The starting design is an antibody Fv modelled against a TonB C-terminal domain-containing protein from Brevundimonas. All structures and binding outcomes here come from computation, and none has been measured.

Target sequence: MAALGAQVTPNWNLNCDMPGMDDLVIRVTVRLSADGQIIGTPRLQDTRNDPTWRAASEAMLRALRATSPFTVPDGFQAQEVPFRFETKRQCGNR

Starting design: VH: EVQLQQSGAELVKPGASVKLSCTSSGFTSTDYLMQWVKQRPEEGLEWIGRIDTANGDTKYDPKFQGKATITVDTSSNTAYLQLNSLTSEDTALYYCTRIIHYKGKIYSYWGQGTLVTVSA VL: DIQMTQSPASLSASVGETVTITCRASGNIYGFLSWFQQKQGKSPQLLVYSADYLADGVPSRFSGSGSGTQYSLKINSLQPEDFGTYYCQHDDFDTHTFGGGTKLEIK

Predicted structure:
């Protein structure tokens, strides 16, 4: 699970200068096939309309698509994978 | 070459049932969502529902609950749409469609459509 | 529960003109919106996904935009081959809804 999330964050491009961008937690559930393909549309757990949230969450959706297909462990079965991404870590890793 | 091939046209009587098929070929994954879409003559597209081929899970638009049943045979890469208790409102072209996500892109594939005509 | 309201229902325009088709969702759909083109007698073809990404092979005169509840498809410098019907779709695991369509006739 953590290894799958680490494949995503290199593709997650944030404008860390936006107000509040260092203080968001994005939870998204992704259905992955046995070979790591995204099946269907990823689902955000939380919905918010403020501009910083929308920028971060839309960037996350782009990052997920850029990552597909994921590298998955041997014997991985098709399943929903819950991810948790922190903008604080992403903006702090610069 | 990737392809969605649908079964041939159907002419059926009111009250009957019909089962349409959609066979995938040339795709590398057998785990996917297959969707079904209805289009009546001179009308727009209506989403019917979809099946997750990995676990058989289905979801339907409420308008099609009880009318449509979506199934899959993974050994033949074939999805099915069964329509029950047919009426003239069910006369339409029926499409299967699936989406692939790959390296930041989406690819959308549609079958050629199957015409169902309900006539007394 | 998301309803998609597409406008206009029909549109006539000349080659070389720029047109805009709009789609309004009854609630926030977070950019989970696609645009399809359907030519008469053919299956729908994906033009735009995720609000503003062009599908492979789609000419750059097509562009999508929008966020929240309001989305648009813009076609710059219309060509004769752009004749057809255009649909928006909210594409989500829980909600899959087409707009009513826009028939584009070129004069």
């Amino acid at each position: 699970m953590a290894a799958l999330g680490a494949q995503v964050t290199p593709n997650w491009n944030l404008n860390c200068d936006m107000p509040g961008m260092d203080d968001l937690v994005i939870r998204v559930t992704v259905r992955l096939s046995a070979d790591g393909q995204i099946i269907g549309t990823p689902r955000l757990q939380d919905t918010r309309n403020d501009p910083t949230w929308r920028a971060a969450s839309e960037a996350m959706l782009r990052a997920l698509r850029a990552t597909s297909p994921f590298t998955v462990p041997d014997g991985f079965q098709a399943q929903e994978v819950p991810f948790r991404f922190e903008t604080k870590r992403q903006c702090g890793n610069r | 070459e990737v392809q969605l091939q649908q079964s041939g046209a159907e002419l059926v009587k009111p009250g009957a049932s019909v089962k349409l098929s959609c066979t995938s070929s040339g795709f590398t994954s057998t785990d996917y969502l297959m969707q079904w879409v209805k289009q009546r003559p001179e009308e727009g597209l209506e989403w019917i529902g979809r099946i997750d081929t990995a676990n058989g899970d289905t979801k339907y638009d409420p308008k099609f609950q009880g009318k449509a049943t979506i199934t899959v045979d993974t050994s033949s890469n074939t999805a099915y749409l069964q329509l029950n208790s047919l009426t003239s409102e069910d006369t339409a072209l029926y499409y299967c469609t699936r989406i692939i996500h790959y390296k930041g892109k989406i690819y959308s594939y549609w079958g050629q459509g199957t015409l169902v005509t309900v006539s007394a | 529960d998301i309803q998609m309201t597409q406008s206009p229902a029909s549109l006539s325009a000349s080659v070389g003109e720029t047109v805009t088709i709009t789609c309004r969702a009854s609630g926030n759909i977070y950019g989970f919106l696609s645009w399809f083109q359907q030519k008469q007698g053919k299956s729908p073809q994906l033009l735009v996904y995720s609000a503003d990404y062009l599908a492979d092979g789609v000419p750059s005169r097509f562009s999508g935009s929008g966020s929240g509840t309001q989305y648009s498809l813009k076609i710059n410098s219309l060509q004769p081959e752009d004749f057809g019907t255009y649909y928006c779709q909210h594409d989500d695991f829980d909600t899959h809804t087409f707009g009513g369509g826009t028939k584009l006739e070129i004069k």

Heavy- and light-chain residues carry H: and L:, and unprefixed residues are the target's. Numbering runs sequentially along each chain rather than by an antibody scheme.

The heavy chain's CDR-H3 lies along Arg65 to Pro69, hydrogen-bonding backbone to backbone, while CDR-H1 meets Ser33, Ala34 and Ile39. Light-chain aromatic rings rest against Thr41, Thr47, Leu61 and Arg62. Salt bridges join H:Asp52 to Arg31 and L:Asp94 to Arg43. This design is the first running best.

## Mutant 1

H:Thr30 has no steady target contact, and L:Phe93 leans on Arg31. Does H:T30K/L:F93Y hurt predicted binding?

Yes, it suffers. The mutant cannot be placed reliably on the target, so neither swap can be singled out.

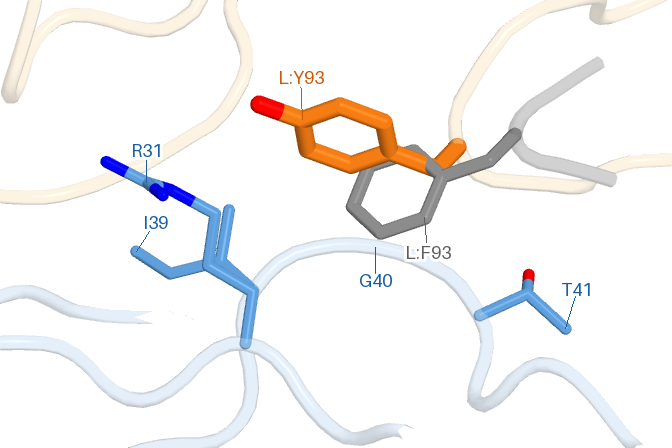
L:F93Y near Arg31 and Ile39, with the old side chain gray, the new one orange and target residues blue. Each close-up shows one of several predicted models, with close polar atoms joined by dashes; only those that persist from model to model count as bonds in the text.

## Mutant 2

H:Leu33 contacts Ile39, H:Asp52 pairs with Arg31, and H:Lys103 bonds to Ser68 through their backbones. Does H:L33I/H:D52S/H:K103L undermine the running best?

Yes, predicted binding falls sharply, and no dependable pose emerges. Serine cannot form the salt bridge, which is one plausible cause.

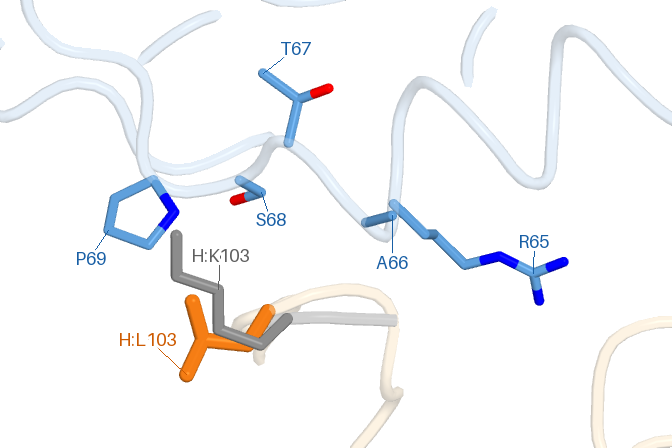
H:K103L near Arg65 to Pro69, with the designs superimposed.

## Mutant 3

L:Asn28 grazes Arg48 and Asn49, framework residue L:Tyr49 grazes Arg65, and L:Asp92 grazes Thr41. With L:N28R/L:Y49L/L:D92N, which way would predicted binding move?

Steeply downward, with the pose uncertain. Such light contacts explain little, though added positive charge may suit this arginine-rich surface poorly.

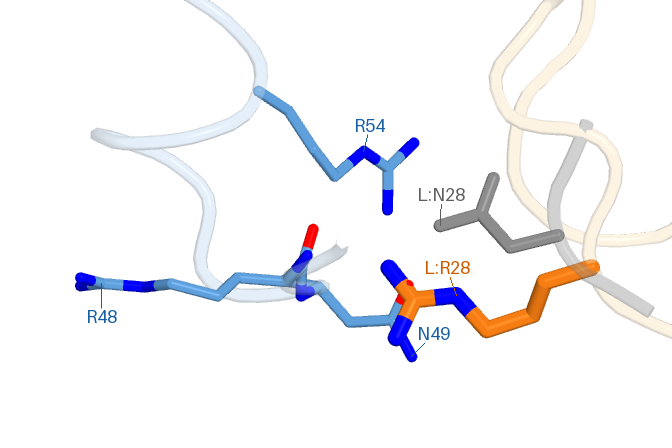
L:N28R near Arg48, Asn49 and Arg54, with the designs superimposed.

## Mutant 4

H:Ser29 brushes Ser33 and Asp35, L:Tyr30 touches Thr47 and bonds to the Arg48 backbone, and L:Asp94 pairs with Arg43. Would one expect H:S29R/L:Y30M/L:D94Y to bind less well?

Yes, much weaker binding is expected, and its placement is unresolved. The swaps remove a hydrogen-bonding hydroxyl and a salt-bridging acid together, so their costs cannot be separated.

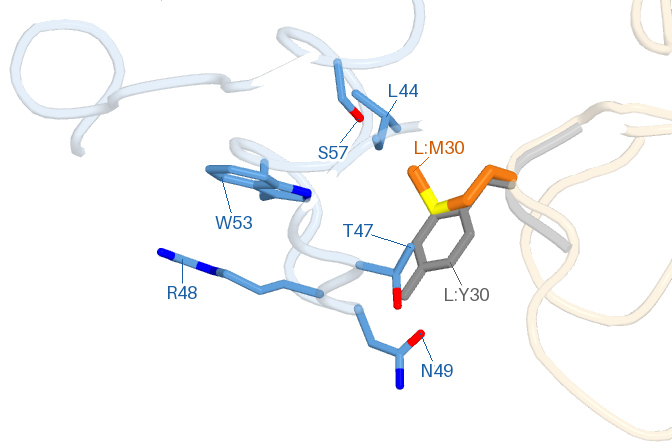
L:Y30M near Thr47, Arg48 and Asn49.

## Mutant 5

L:Phe32, in CDR-L1, sits against Thr41 and Leu61. Does L:F32Y harm predicted binding?

No, it is essentially neutral, and the running best stands. Tyrosine keeps both contacts, while L:Tyr30 picks up Ser57 and Glu58 and H:Asp52 settles against Arg31. The shared ring probably does the work, with the hydroxyl merely tolerated.

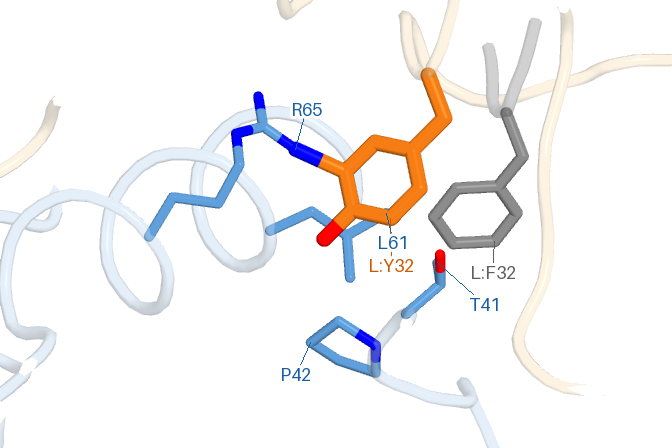
L:F32Y near Thr41 and Leu61.

## Mutant 6

H:Asp31 touches Ser33 and Ala78 and bonds to the Ala34 backbone. H:Leu33 meets Ile39, and H:Ile106 meets Arg65. Does H:D31H/H:L33Q/H:I106E erode what the running best does well?

Yes, predicted binding drops heavily, and no trustworthy pose is found. Making two nonpolar contact residues polar may contribute, as may losing the aspartate.

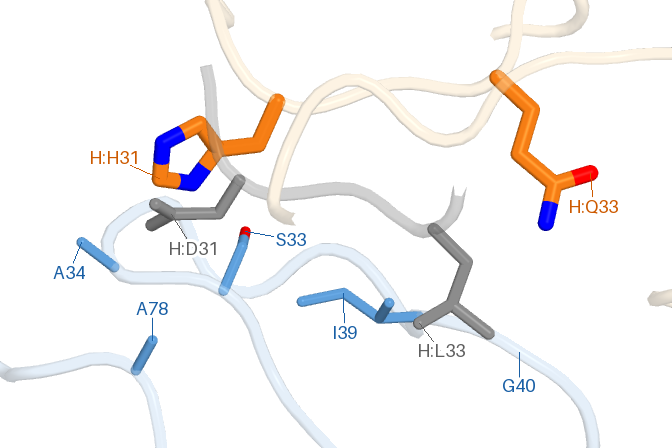
H:D31H and H:L33Q near Ser33, Ala34 and Ile39.

## Mutant 7

In CDR-H3, H:Lys103 shares a backbone hydrogen bond with Ser68, and H:Lys105 has no steady partner. If the running best acquires H:K103R/H:K105Y, where does predicted binding go?

Upward, and this becomes the running best. H:Arg103 keeps the backbone bond, and H:Tyr105 still has no steady partner. Elsewhere, H:Asp52 gains packing with Arg31 and L:Phe93 with Ile39. The benefit may be indirect, through a steadier loop or less positive charge.

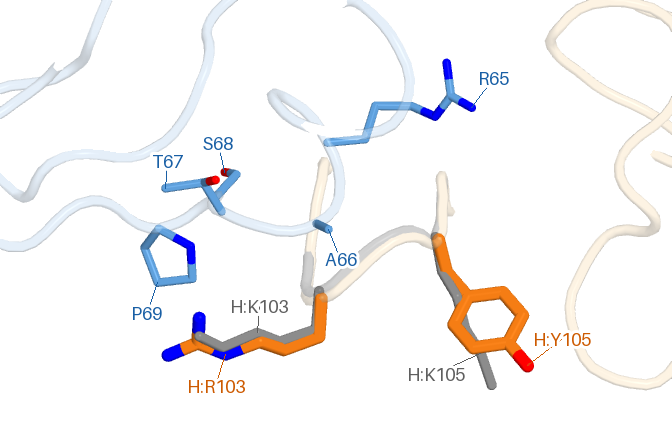
H:K103R and H:K105Y near Arg65 to Pro69.

## Mutant 8

H:Arg103 holds the Ser68 backbone, while L:Tyr53 lies against Arg62 and hydrogen-bonds to it. Is H:R103K/L:Y53R expected to bind more weakly?

Yes, far more weakly, with no reliable placement. Lysine made the same backbone bond in the starting design, so suspicion falls on an arginine facing Arg62, though neither swap is isolated.

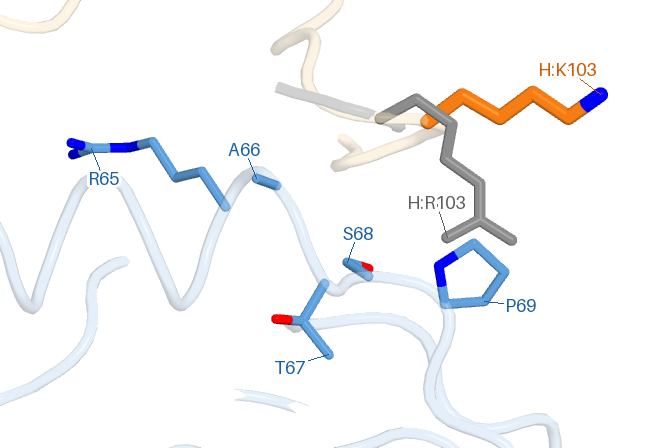
H:R103K near Arg65 to Pro69.

## Mutant 9

L:Tyr30 engages Thr47 and the Arg48 backbone, L:Gly31 has no steady contact, and L:Phe93 touches Arg31, Ile39, Gly40 and Arg43. Does L:Y30N/L:G31Y/L:F93W hurt predicted binding?

No, it helps, and all three swaps carry forward. L:Asn30 only skims Thr47, but L:Tyr31 bonds to Arg54 and lies against Glu58. L:Trp93 contacts Arg31, Gly40 and Arg43, while L:Asp94 loses its salt bridge. The new hold on the target's helix may outweigh the losses, although the credit cannot be divided.

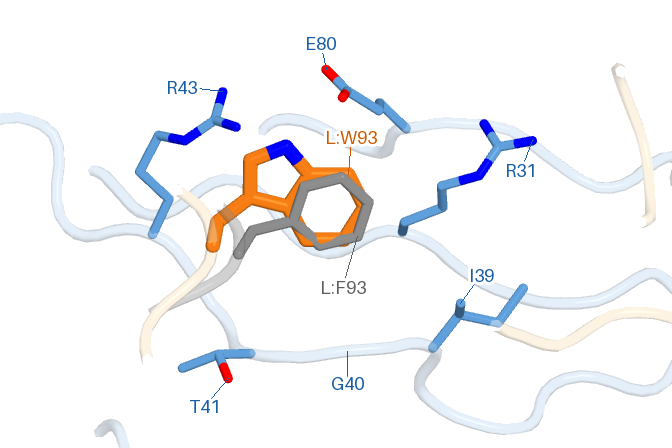
L:F93W near Arg31, Gly40 and Arg43.

## Mutant 10

H:Leu33, in CDR-H1, now covers both Ile39 and Gly40. Does H:L33V undermine the running best?

Yes, the predicted loss is large. Valine retains Ile39 but lets go of Gly40. Shorter and branched next to the backbone, it probably cannot reach across this stretch of loop.

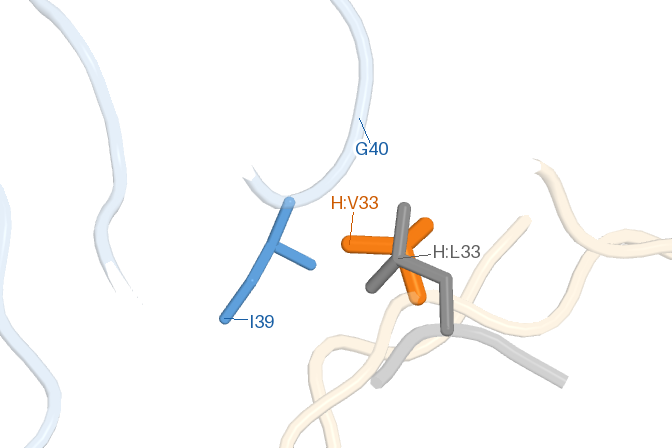
H:L33V near Ile39 and Gly40.

## Mutant 11

H:Ile100 brushes Gln37, L:Asn28 brushes Asn49, and L:Tyr49 now rests on Arg65. Which direction would H:I100L/L:N28D/L:Y49K send predicted binding?

Far downward, leaving the pose in doubt. Replacing a ring beside Arg65 with a like charge is a plausible cause, but the other swaps may contribute.

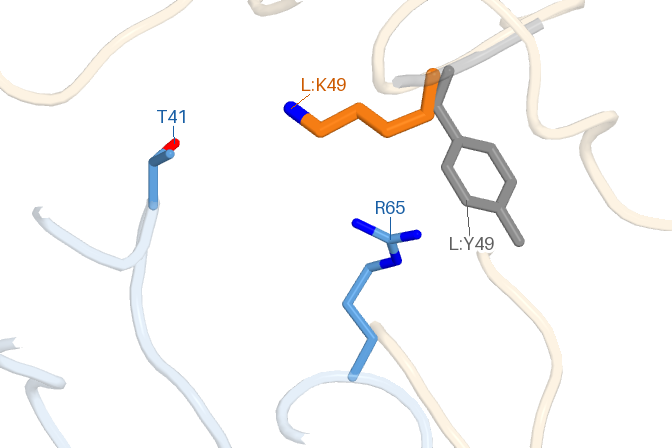
L:Y49K near Thr41 and Arg65, with the designs superimposed.

## Mutant 12

H:Arg103 bonds to the Ser68 backbone, while L:Asn30 and L:Asp92 skim Thr47 and Thr41, respectively. Would one anticipate weaker binding from H:R103Y/L:N30L/L:D92N?

Yes, weaker binding is predicted, and the pose shifts. L:Leu30 reaches Glu58 and the L:Asn92 backbone bonds to Thr41, but H:Tyr103 only grazes Ser68, Pro69 and Thr71. H:His101 also trades Ile38 and Gly40 for a bond to Gln37. Loosening CDR-H3 may cost more than the new contacts repay.

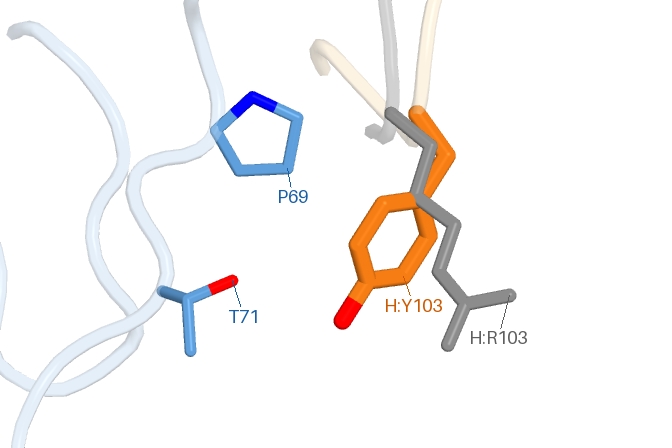
H:R103Y near Pro69 and Thr71, with the designs superimposed.

## Mutant 13

L:Asp92, in CDR-L3, makes only glancing contact with Thr41. Does L:D92T harm predicted binding?

Yes, it suffers. Threonine touches Thr41 just as lightly, so the contacts offer no explanation. Aspartate may matter for its charge or for the loop's shape.

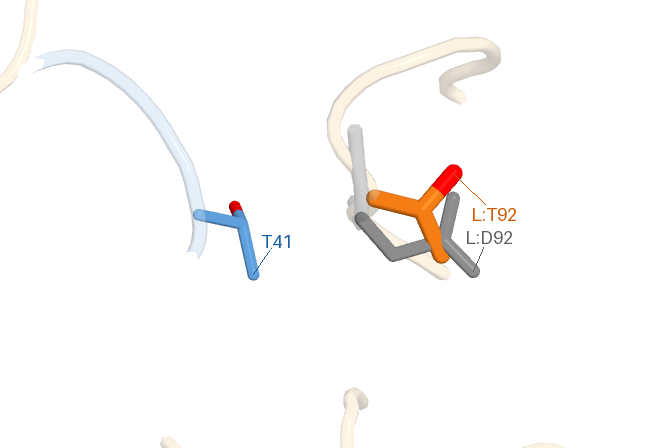
L:D92T near Thr41.

## Mutant 14

H:Leu33 spans Ile39 and Gly40, and L:Tyr53 both touches Arg62 and bonds to it. Does H:L33I/L:Y53L weaken the running best?

Yes, predicted binding falls a long way. H:Ile33 misses Gly40, L:Leu53 touches Arg62 without a hydrogen bond, and L:Trp93 loses Arg31. Isoleucine branches early, like valine, suggesting that shape matters at H:33, though the light-chain swap may share the blame.

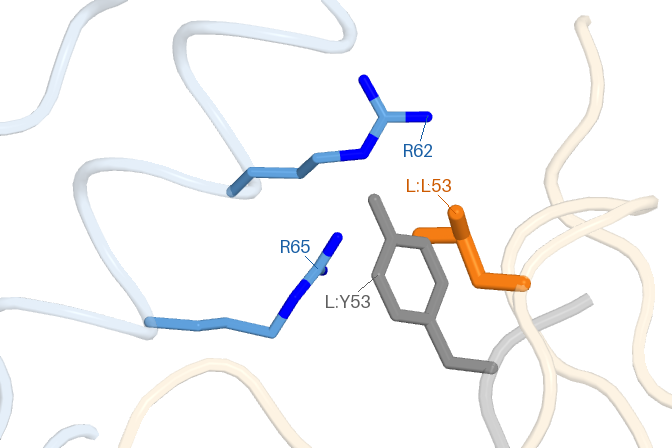
L:Y53L near Arg62 and Arg65.

## Mutant 15

H:His101, in CDR-H3, contacts Ile38, bonds to the Gly40 backbone, and uses its own backbone to bond to Ser68. With H:H101F, where would predicted binding move?

Upward, giving a new running best. Phenylalanine gives up the Gly40 bond but keeps Ile38 and Ser68 and adds Arg65. H:Arg103 gains a bond to the Pro69 backbone, while L:Tyr53 loses its Arg62 bond and L:Trp93 leaves Arg31. A nonpolar ring probably fits better between Ile38 and the long Arg65 side chain.

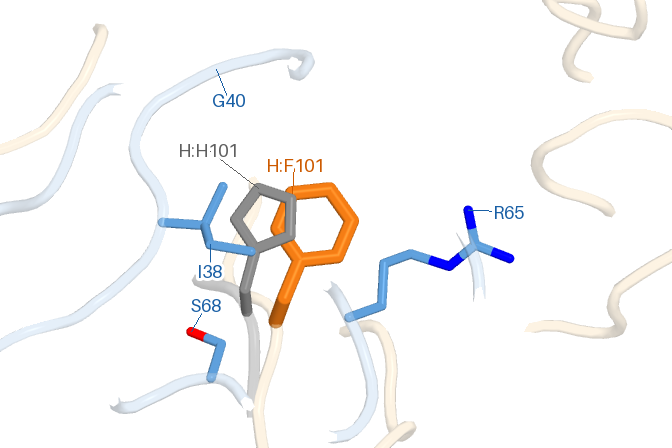
H:H101F near Ile38, Gly40, Arg65 and Ser68.

## Mutant 16

H:Thr30 has no steady contact, H:Leu33 covers Ile39 and Gly40, and H:Asn55 grazes Arg31. Is H:T30K/H:L33Y/H:N55S expected to bind less well?

No, better binding is expected, and all three swaps carry forward. H:Tyr33 keeps both loop contacts and adds Arg31, while H:Lys30 still lacks a partner and H:Ser55 only grazes Arg31. The ring's longer reach would fit the results with valine and isoleucine, though it is not tested alone.

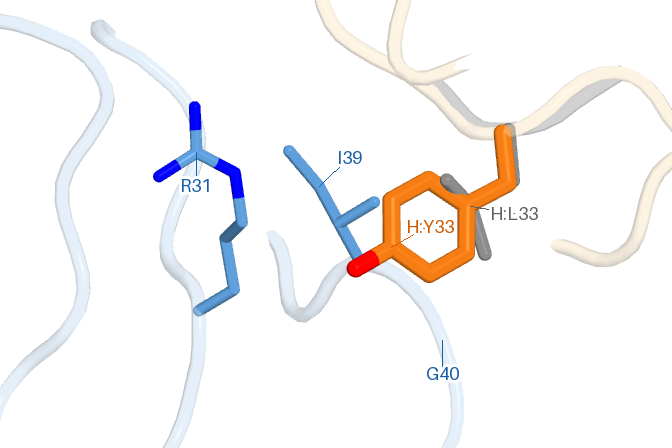
H:L33Y near Arg31, Ile39 and Gly40.

## Mutant 17

H:Tyr32 skims Ile39, H:Asp52 forms its salt bridge against Arg31, and L:Asp92 skims Thr41. Does H:Y32R/H:D52W/L:D92Y hurt predicted binding?

Yes, severely, and the binder adopts a different pose. H:Arg32 has no steady contact, and H:Trp52 lands on Arg62. L:Tyr92 touches Thr41, Leu44 and Leu61 and bonds to the Pro42 and Leu44 backbones. These gains apparently cannot replace the original arrangement, which the salt bridge may help anchor.

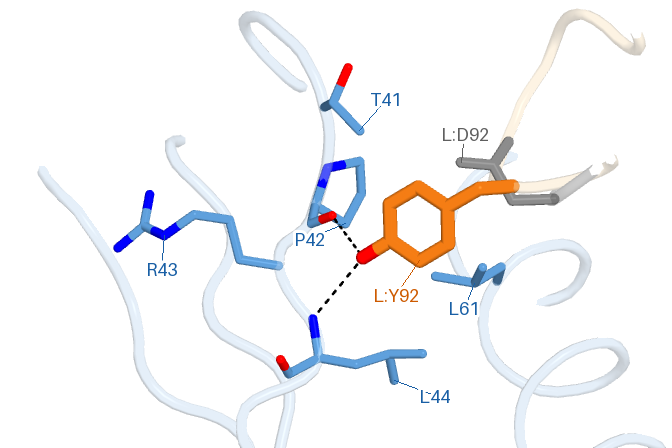
L:D92Y near Thr41, Pro42, Leu44 and Leu61, with the designs superimposed.

## Mutant 18

H:Ser29 brushes Ser33, Asp35 and Gln37. H:Asp31 engages Ser33, Ala34 and Ala78, and L:Phe32 covers Thr41, Leu44 and Leu61. Does H:S29G/H:D31E/L:F32L undermine the running best?

Yes, predicted binding declines. H:Gly29 brushes only Asp35, H:Glu31 loses Ala78, and L:Leu32 loses Leu44. H:Arg103 also drops its Pro69 bond, and L:Tyr31 its Ser57 bond and Leu61 contact. Several small losses probably add up.

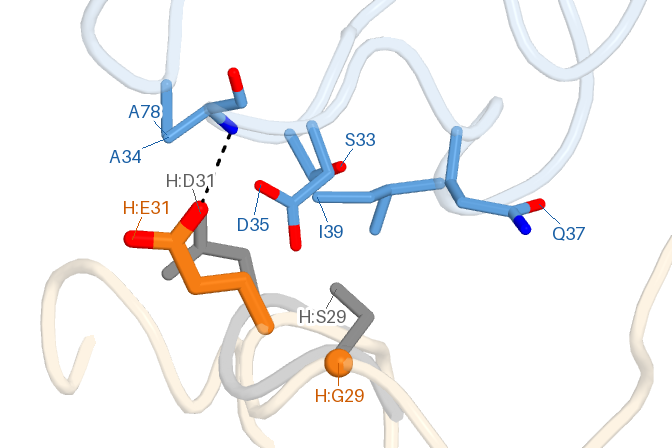
H:D31E and H:S29G near Ser33, Ala34, Asp35 and Ala78.

## What the target wants

The overall best is mutant 16, predicted to bind far better than the starting design, with a confidently modelled interface. It carries H:T30K/H:L33Y/H:N55S/H:H101F/H:K103R/H:K105Y and L:Y30N/L:G31Y/L:F93W.

Final design: VH: EVQLQQSGAELVKPGASVKLSCTSSGFTSKDYYMQWVKQRPEEGLEWIGRIDTASGDTKYDPKFQGKATITVDTSSNTAYLQLNSLTSEDTALYYCTRIIFYRGYIYSYWGQGTLVTVSA VL: DIQMTQSPASLSASVGETVTITCRASGNINYFLSWFQQKQGKSPQLLVYSADYLADGVPSRFSGSGSGTQYSLKINSLQPEDFGTYYCQHDDWDTHTFGGGTKLEIK

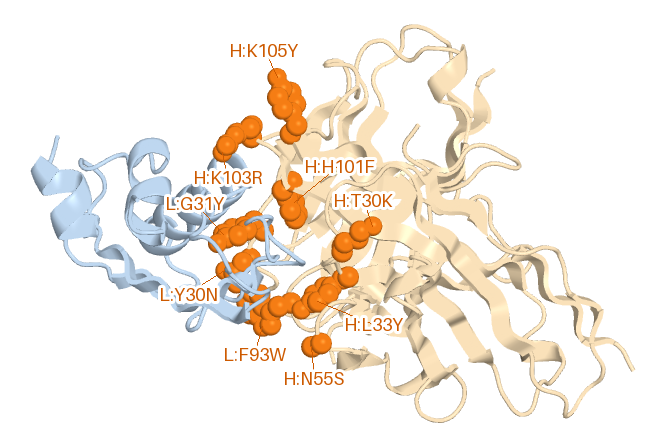
The whole final complex, with the target pale blue, the binder pale orange and side chains that differ from the start as orange spheres.

The predictions favor aromatic rings over the target's loop and helix. H:Tyr33 spans Arg31, Ile39 and Gly40, and H:Phe101 bridges Ile38 and Arg65. L:Tyr31 lies along Arg54, Ser57, Glu58 and Leu61, while L:Phe32 and L:Trp93 cover Thr41 and Leu44. L:Tyr49 and L:Tyr53 meet Arg65 and Arg62. Of these rings, H:Phe101 has the clearest support, since its swap improves the prediction alone.

They also favor keeping CDR-H3's backbone bonds to Arg65 and Ser68, with arginine at H:103 reaching the Thr67 and Pro69 backbones. Aspartates fill the polar sites: H:Asp31 at Ala34, H:Asp52 at Arg31, L:Asp52 at Arg62 despite nearby Glu58, and L:Asp92 for reasons the contacts leave unclear.

The predictions argue against valine at H:33 and threonine at L:92. With less certainty, because the swaps come in groups, they also disfavor isoleucine at H:33, losing the acid at H:52, and replacing L:Tyr49 or L:Tyr53 with leucine or with a positive charge facing the target's arginines.